The target, MMS19 nucleotide excision repair protein from Rotaria: MNSHELIGKYVNDRDETIVSQLGQLLKTKELTLVDFIVSIGDHLQSTELSKRSIALTLGANVLEHLPSTFLESNEIHHLIVFLSAKMSDHHILLQPSVQLFRILAKQAAICDNDCLLIIKAIFSDVYVQSFPQASRYNVYVIFLHFLLYRLDVVQQVGSDFVCNFIQAMDGERDPRNLVLCFQCLQYMTKHLEIEPYKEELFEVVACYFPMEYKPVRYFILILQY

The starting design, a 63-residue minibinder: MTKIEKKFEKLKKLLRDRFLDKSSEKTEEILKKFNEVEEEAIKNNDDSYLFSLFLIKKFFGII

Predicted starting complex, target first:
Amino acid sequence: MNSHELIGKYVNDRDETIVSQLGQLLKTKELTLVDFIVSIGDHLQSTELSKRSIALTLGANVLEHLPSTFLESNEIHHLIVFLSAKMSDHHILLQPSVQLFRILAKQAAICDNDCLLIIKAIFSDVYVQSFPQASRYNVYVIFLHFLLYRLDVVQQVGSDFVCNFIQAMDGERDPRNLVLCFQCLQYMTKHLEIEPYKEELFEVVACYFPMEYKPVRYFILILQY
Amino acid sequence: MTKIEKKFEKLKKLLRDRFLDKSSEKTEEILKKFNEVEEEAIKNNDDSYLFSLFLIKKFFGII
Repeated sequence: MNSHELIGKYVNDRDETIVSQLGQLLKTKELTLVDFIVSIGDHLQSTELSKRSIALTLGANVLEHLPSTFLESNEIHHLIVFLSAKMSDHHILLQPSVQLFRILAKQAAICDNDCLLIIKAIFSDVYVQSFPQASRYNVYVIFLHFLLYRLDVVQQVGSDFVCNFIQAMDGERDPRNLVLCFQCLQYMTKHLEIEPYKEELFEVVACYFPMEYKPVRYFILILQY
Repeated sequence: MTKIEKKFEKLKKLLRDRFLDKSSEKTEEILKKFNEVEEEAIKNNDDSYLFSLFLIKKFFGII
């Protein structure tokens, strides 16, 4: 069965074994990235939202199998531009899009301008608190990754990053997500200009204290390492 | 308000004053109040306050 037939079969039948098959074909170069993305894009033209969602989820899950050195800078750029254009589609498509942004953000060859595009797309098109826990987690992982490894890019956004991050995390209640949020906030206070938003930042942080949960103590200890 | 709640609210006020007023140095007062809340939380076996103190230490840089 050729790659086009495999993608069509996944979209119609949800055969999960196809994810690993397509990942292997990309790794062995039997399937080109261009052909894979074009086929995914063809299914994104469907009038059926469920088929568009399944196709984008397939793209995310297949690319998740690839190493962080797999994509070249121009491939990363084209995918980011494509996803940014799809952010105005239906809100269900935002979850696999954020998964793809996380994968792309962690690619070794990502350029500064593409990091900025991801940040701006998330801040403009995503209402983070409308997501389930795992998708909110992906947003915070993207931002923590940029704060740790692409600080120069985050500094170009400046205090707007602070303001928009505070708005994105406000109302977060999941303890696993809050640990990531506080790691982001700590790094932001050390490395970004916070003065315009200092009082707002404190008030958002202070609303979480004291916290009412017990199962995260072991998780906190792990994160200290 | 409970004993630990009163101590914790005082700690939050000290943290706010230092965070918003860069010229205000209250490190010794903050450490003292932090330790008082920690002692009370340990005495009460109160994991919620212990986790809150962990995050406060991480965010505000208390040693």

The site was a largely helical, hydrophobic surface with an adjoining loop carrying the target's F209, P210 and M211. From binder helix 1, F8 lay against F209 and P210, K12 hydrogen-bonded to the F209 backbone, R16 formed salt bridges with E199 and E203, and F19 sat among I194, K198, L201 and F202. Binder helix 3 presented Y49, F51, F54, L55, I56, F59 and F60, with S52 hydrogen-bonding to the M211 backbone. Throughout, residues numbered up to 63 are the binder's and higher numbers are the target's.

All the complexes were modelled, and the binding outcomes are predictions drawn from them, with nothing measured. Each round modified the best design so far, called the parent.

## Round 1: positions 19 and 50

The takeaway for F19->Y with L50->D was that predicted binding deteriorated sharply. The variant could not be placed reliably on the target. Tyrosine may have pushed a hydroxyl into the greasy surroundings of F19, or aspartate may have unsettled helix 3, where L50 had only grazed the target's R217. Neither replacement was kept.

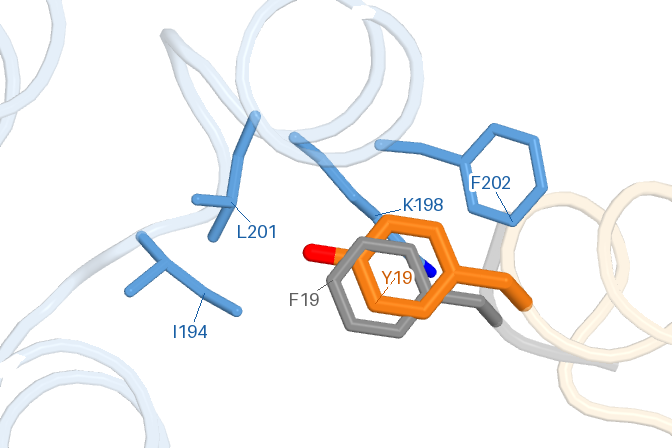
F19->Y beside target I194, K198, L201 and F202, with the old side chain gray, the new one orange and target residues blue. In every panel, a dashed line is a polar contact in that particular model; the text counts only contacts that most of the models share.

## Round 2: position 34

The thing to know about F34->Y is that it strengthened the predicted interaction, giving a new parent. Neither ring at this helix 2 position made lasting contact with the target. Elsewhere, binder L55 picked up V179 and F60 picked up V205, so the benefit was presumably indirect, perhaps through the seating of helix 3.

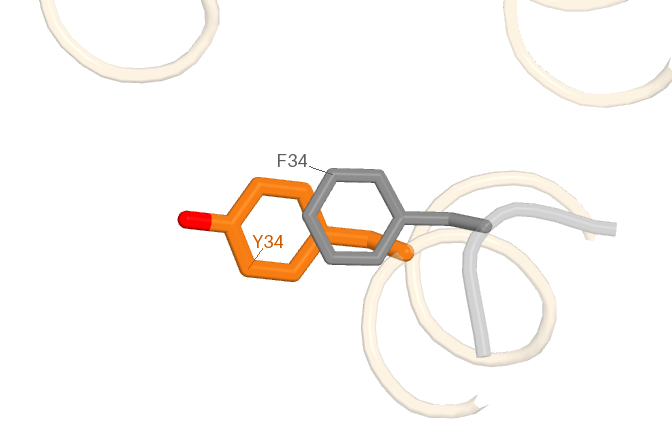
F34->Y, with no target residue near enough to draw.

## Round 3: positions 19 and 54

For F19->M with F54->Y, the computed change in binding was a decrease. Methionine retained the target's K198, L201 and F202 but missed T189, while tyrosine on helix 3 kept L223 and lost V179. Binder F59 also came away from Q186, and F60 from V205. Thinner packing across both helices seems the likely cost, and the parent stood.

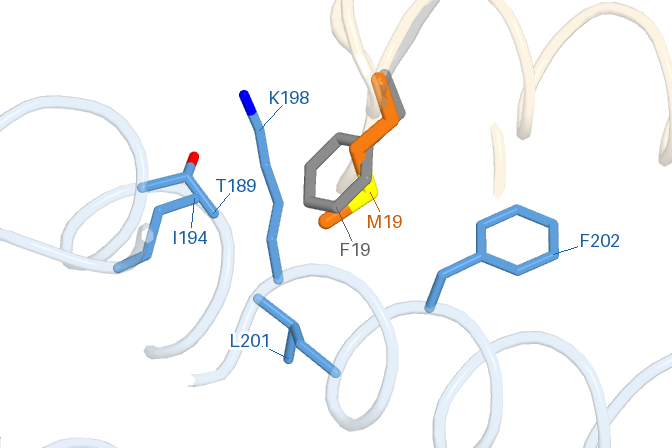
F19->M with target T189, I194, K198, L201 and F202.

## Round 4: positions 49 and 59

The upshot of Y49->L with F59->R was much poorer predicted binding, with no dependable pose. In the parent, Y49 rested on the target's P210, and F59 nestled among F182, L185, Q186, T189, L201 and V205. Burying a charged arginine there would probably be expensive, although removing the ring from P210 could also have contributed.

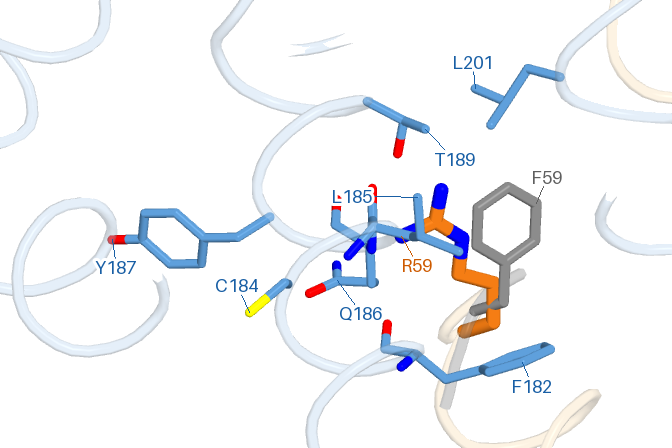
F59->R, with the variant laid onto the parent's pose, among target F182, C184, L185, Q186, Y187, T189 and L201.

## Round 5: positions 51 and 54

The point about F51->V with F54->D is that the pair strengthened the modelled interaction, and both were carried forward. F51 had touched the target's P175, V179, M211, P215 and L223, whereas valine met F219. Aspartate kept L223 and gave up V179.

Binder K12 gained a hydrogen bond to the A206 backbone, S52 traded F209 for P210, L55 traded L178 for L223, and F19 lost T189. Removing two bulky rings may have let helix 3 settle more comfortably, but neither replacement can be credited alone.

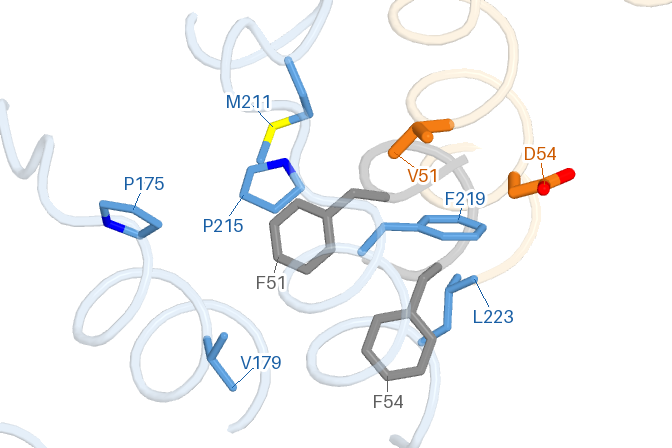
F51->V and F54->D with target P175, V179, M211, P215, F219 and L223.

## Round 6: positions 8 and 58

For F8->W with K58->R, predicted binding showed a large decrease. Tryptophan on helix 1 still covered the target's F209 and P210, but arginine on helix 3 only brushed Q186, L223 and Q224, where lysine had leaned on L223. Binder K12 lost its hydrogen bonds to the A206 and F209 backbones, possibly because the larger indole, one turn away, displaced it.

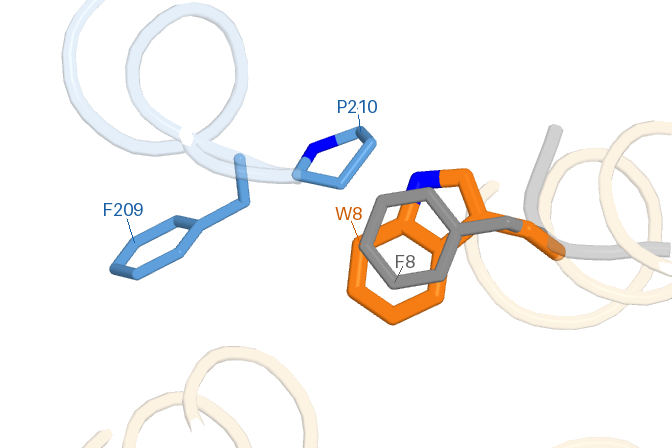
F8->W against target F209 and P210.

## Round 7: positions 15 and 56

The takeaway for L15->W with I56->V was that computed binding deteriorated. Both positions kept their target partners, F202 for position 15 on helix 1 and F209 for position 56 on helix 3. Binder F59 gained F182 while L55 lost M211. These modest exchanges do not clearly explain the decline.

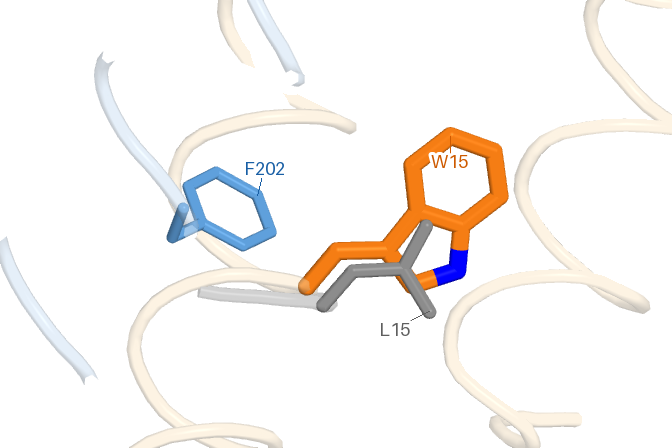
L15->W against target F202.

## Round 8: positions 54 and 60

The thing to know about D54->R with F60->I is that they strengthened the predicted interaction, and this variant became the parent. Arginine lay on the target's L223 as aspartate had, and its longer aliphatic stem and greater helix propensity may suit that spot. Isoleucine merely skimmed V205, where F60 had engaged both F202 and V205.

Binder F19 recovered T189 and S52 recovered F209, while F59 shifted its packing from L185 and Q186 to F182. R16 lost its salt bridge to E199. Again the binder seemed to resettle after losing a ring, though either replacement could have been responsible.

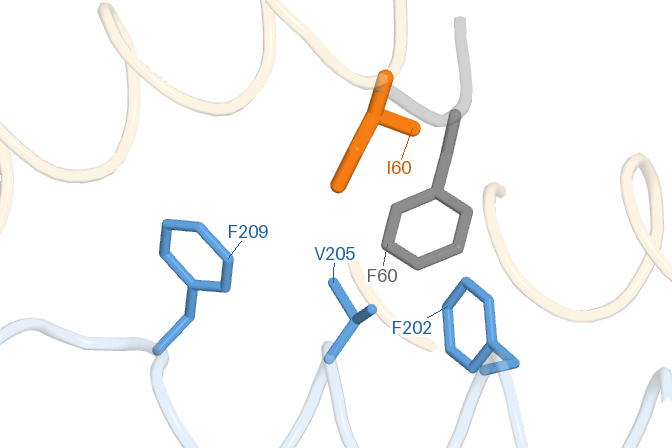
F60->I with target F202, V205 and F209.

## Round 9: positions 51 and 59

With V51->F and F59->L, the expected change in binding was a steep drop. The restored ring at 51 met the target's M211 and P215, leaving the V216, F219 and I220 patch that valine now occupied. Leucine touched F182, Q186 and F209, but lacked F59's contact with Q183 and its backbone hydrogen bond to Q186. Binder K58 lost its own bond to Q186, suggesting a poorer fit along helix 3.

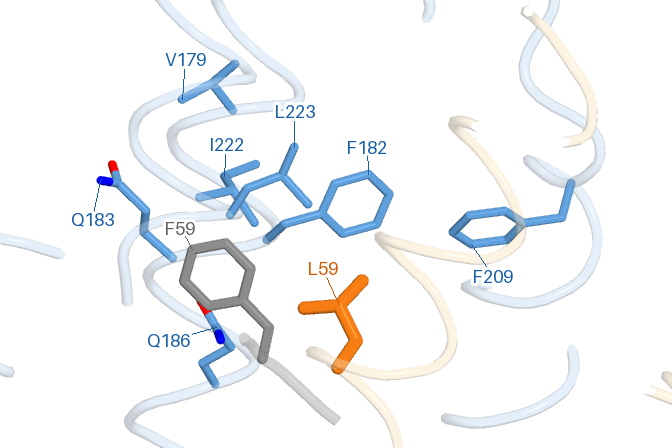
F59->L with target V179, F182, Q183, Q186, F209, I222 and L223.

## Round 10: position 52

The upshot of S52->A was that predicted binding deteriorated badly, leaving no trustworthy pose. This helix 3 serine had tucked against the target's F209 and hydrogen-bonded to the M211 backbone. Alanine removes only the hydroxyl and generally favors helices, so the natural inference is that this hydrogen bond anchored the binder to the loop.

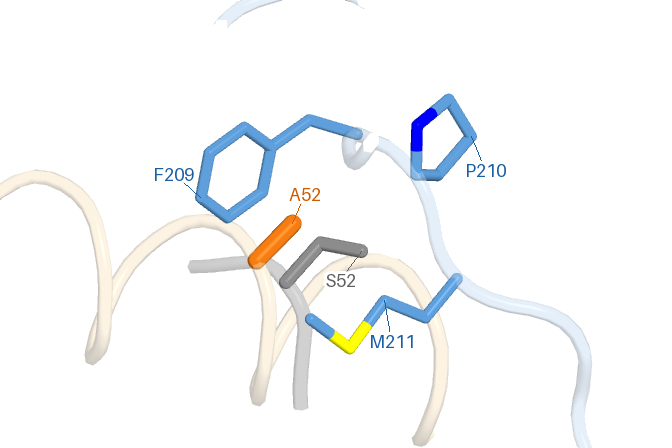
S52->A beside target F209, P210 and M211.

## Round 11: position 61

The point about G61->P is that it weakened the modelled interaction. Neither residue, in the loop after helix 3, held a steady contact with the target. Binder R16 regained its E199 salt bridge and the L20 backbone bonded to K198, so the contacts do not account for the loss. Proline may have restricted a backbone that needed glycine's freedom.

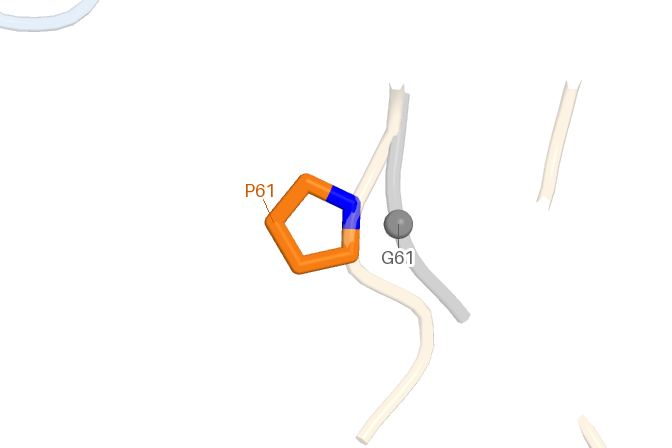
G61->P, with no target residue within drawing range.

## Round 12: positions 58 and 59

For K58->I with F59->L, computed binding fell steeply, and no convincing pose emerged. Both parent residues had hydrogen-bonded through their backbones to the target's Q186. A beta-branched isoleucine might have distorted the end of helix 3, while leucine offered less surface to F182 and Q183. The two effects could not be separated.

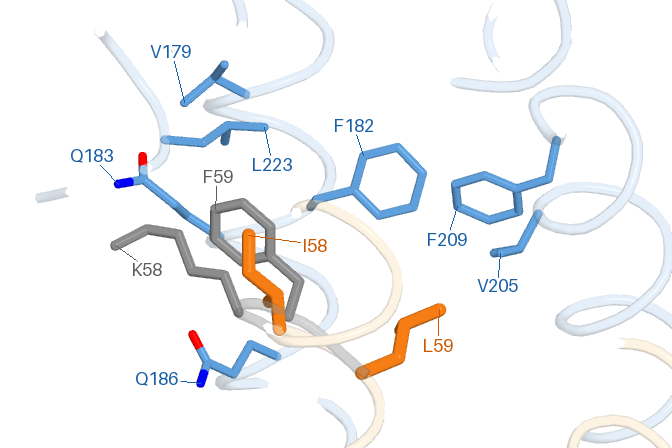
F59->L and K58->I with target V179, F182, Q183, Q186, V205, F209 and L223.

## Round 13: positions 48 and 54

The takeaway for S48->D with R54->H was poorer predicted binding. Early in helix 3, S48 had hydrogen-bonded to the target's M211 backbone, whereas aspartate lay against E212 and bonded to the Y213 backbone. Histidine contacted I222 in place of L223. Like charges meeting at E212, or the loss of L223, may have outweighed V51's new contact with Y213 and R16's restored bridge to E199.

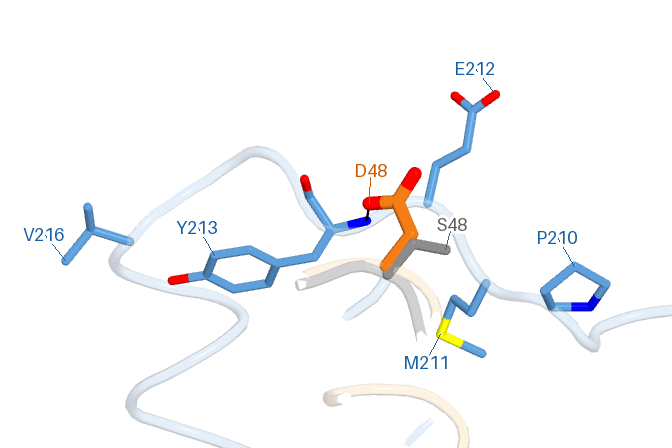
S48->D with target P210, M211, E212, Y213 and V216.

## Round 14: positions 48 and 59

The thing to know about S48->D with F59->L is that they greatly weakened the predicted interaction. The binder shifted on the target, with aspartate again at E212 and Y213 and leucine only glancing off V205. F19 lost T189, S52 lost F209, and the backbone bonds from positions 58 and 59 to Q186 disappeared. Disturbing both ends of helix 3 probably unseated it.

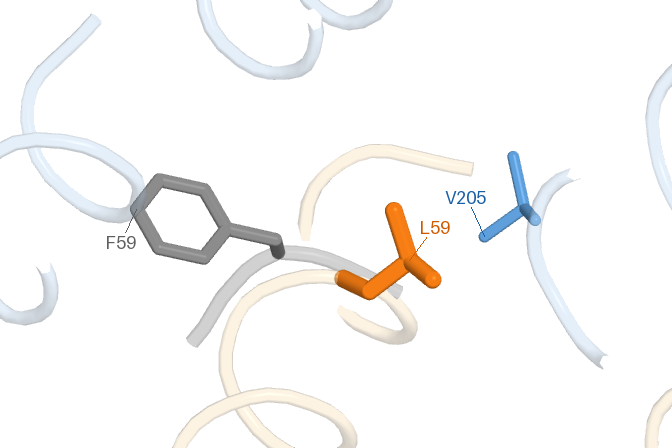
F59->L near target V205, with the old binder laid onto the new pose.

## Round 15: positions 48 and 49

For S48->L with Y49->M, the modelled change in binding was a large decrease. Methionine preserved the contact with the target's P210. Leucine spread over E212, Y213 and K214, but its side chain could not reproduce serine's hydrogen bond to M211. Binder S52 lost F209, F19 lost T189, and K58 swapped Q186 for the I222 and L223 backbones. Extra packing apparently could not compensate, though the missing tyrosine ring may also have mattered.

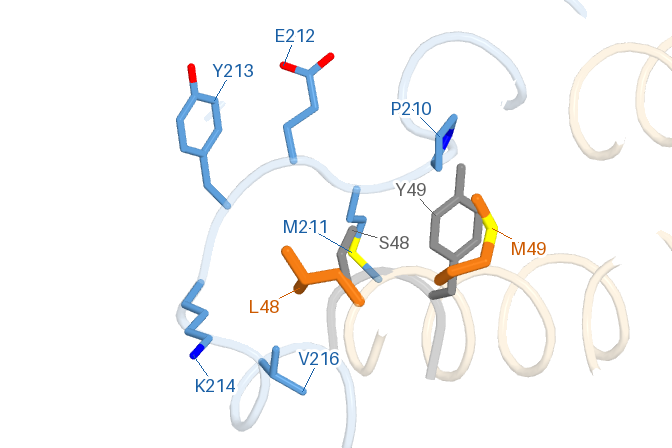
S48->L and Y49->M with target P210, M211, E212, Y213, K214 and V216.

## Round 16: positions 24 and 59

The upshot of S24->P with F59->L was that expected binding deteriorated. Position 24, in a binder loop, had no lasting target contact either way. Leucine again met F182, Q186 and F209, without Q183 or the backbone bonds to Q186. Every variant carrying L59 had fared worse, which implicates it, although it was never tested alone and proline could have acted on the fold.

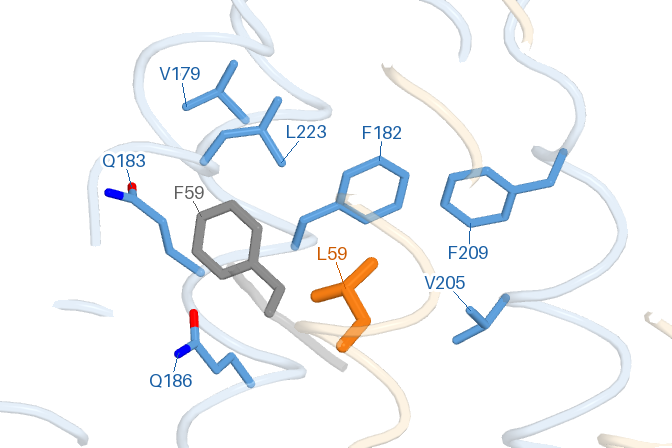
F59->L among target V179, F182, Q183, Q186, V205, F209 and L223.

## Round 17: positions 19 and 52

The point about F19->E with S52->T is that they severely weakened the predicted interaction, and the binder found no reliable placement. Glutamate put a charge where F19 had covered the target's I194, L201 and F202. Threonine kept a hydroxyl but added a methyl that might crowd the F209 to M211 loop. Either could have been enough.

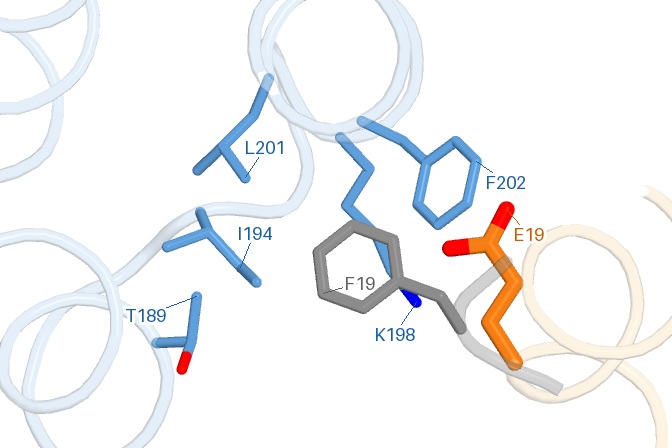
F19->E, with the variant laid onto the parent's pose, among target T189, I194, K198, L201 and F202.

## Round 18: positions 16 and 51

For R16->Q with V51->A, computed binding dropped sharply. Glutamine on helix 1 still lay on the target's F202. Alanine kept V216 and I220 and touched M211, but lost F219, while binder K12 lost both its packing and its hydrogen bond at A206. An underfilled patch at 51 or the removal of positive charge near E199 and E203 could explain the result.

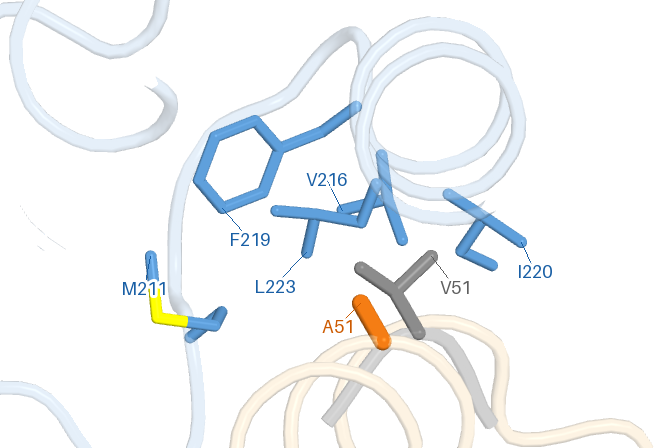
V51->A with target M211, V216, F219, I220 and L223.

## The resulting design

The best design overall was the one from round 8: MTKIEKKFEKLKKLLRDRFLDKSSEKTEEILKKYNEVEEEAIKNNDDSYLVSLRLIKKFIGII

It carried F34->Y, F51->V, F54->R and F60->I. Its predicted binding was far better than that of the start, and its interface was modelled with confidence.

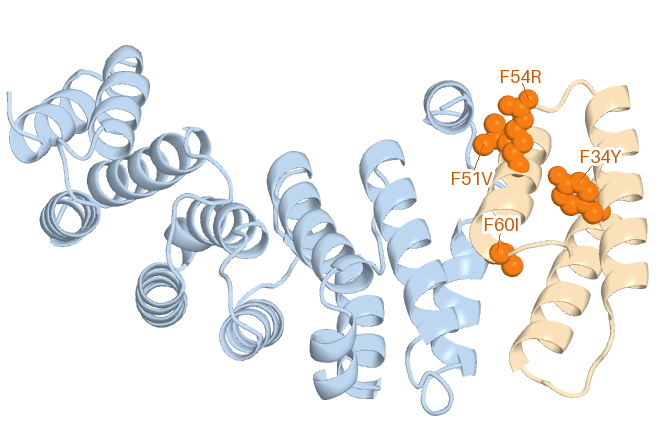
The whole final complex, with the target pale blue, the binder pale orange and side chains that differ from the start as orange spheres.

## What the target wants

The predictions favor a binder that hydrogen-bonds to the target's backbone, using small serines at 48 and 52 for M211 and lysine at 12 for A206 and F209. The evidence is cleanest for S52. Around these bonds, binder F8, Y49, L55 and I56 supply hydrophobic cover for F209, P210 and M211.

They also favor phenylalanine at 19, against the target's L201 and F202, and at 59, against F182 and Q183. Elsewhere, fewer rings did better: valine at 51 for V216, F219 and I220, arginine at 54 over L223, and isoleucine at 60. These preferences all rest on paired replacements, whereas tyrosine at 34 helped by itself from outside the interface.

The models argue against charged or smaller side chains at 19 and 59, loss of the serine hydroxyls, tryptophan at 8 or 15, and proline at 61. They give little reason to chase the salt bridge from binder R16 to target E199, which returned repeatedly in variants predicted to bind less well.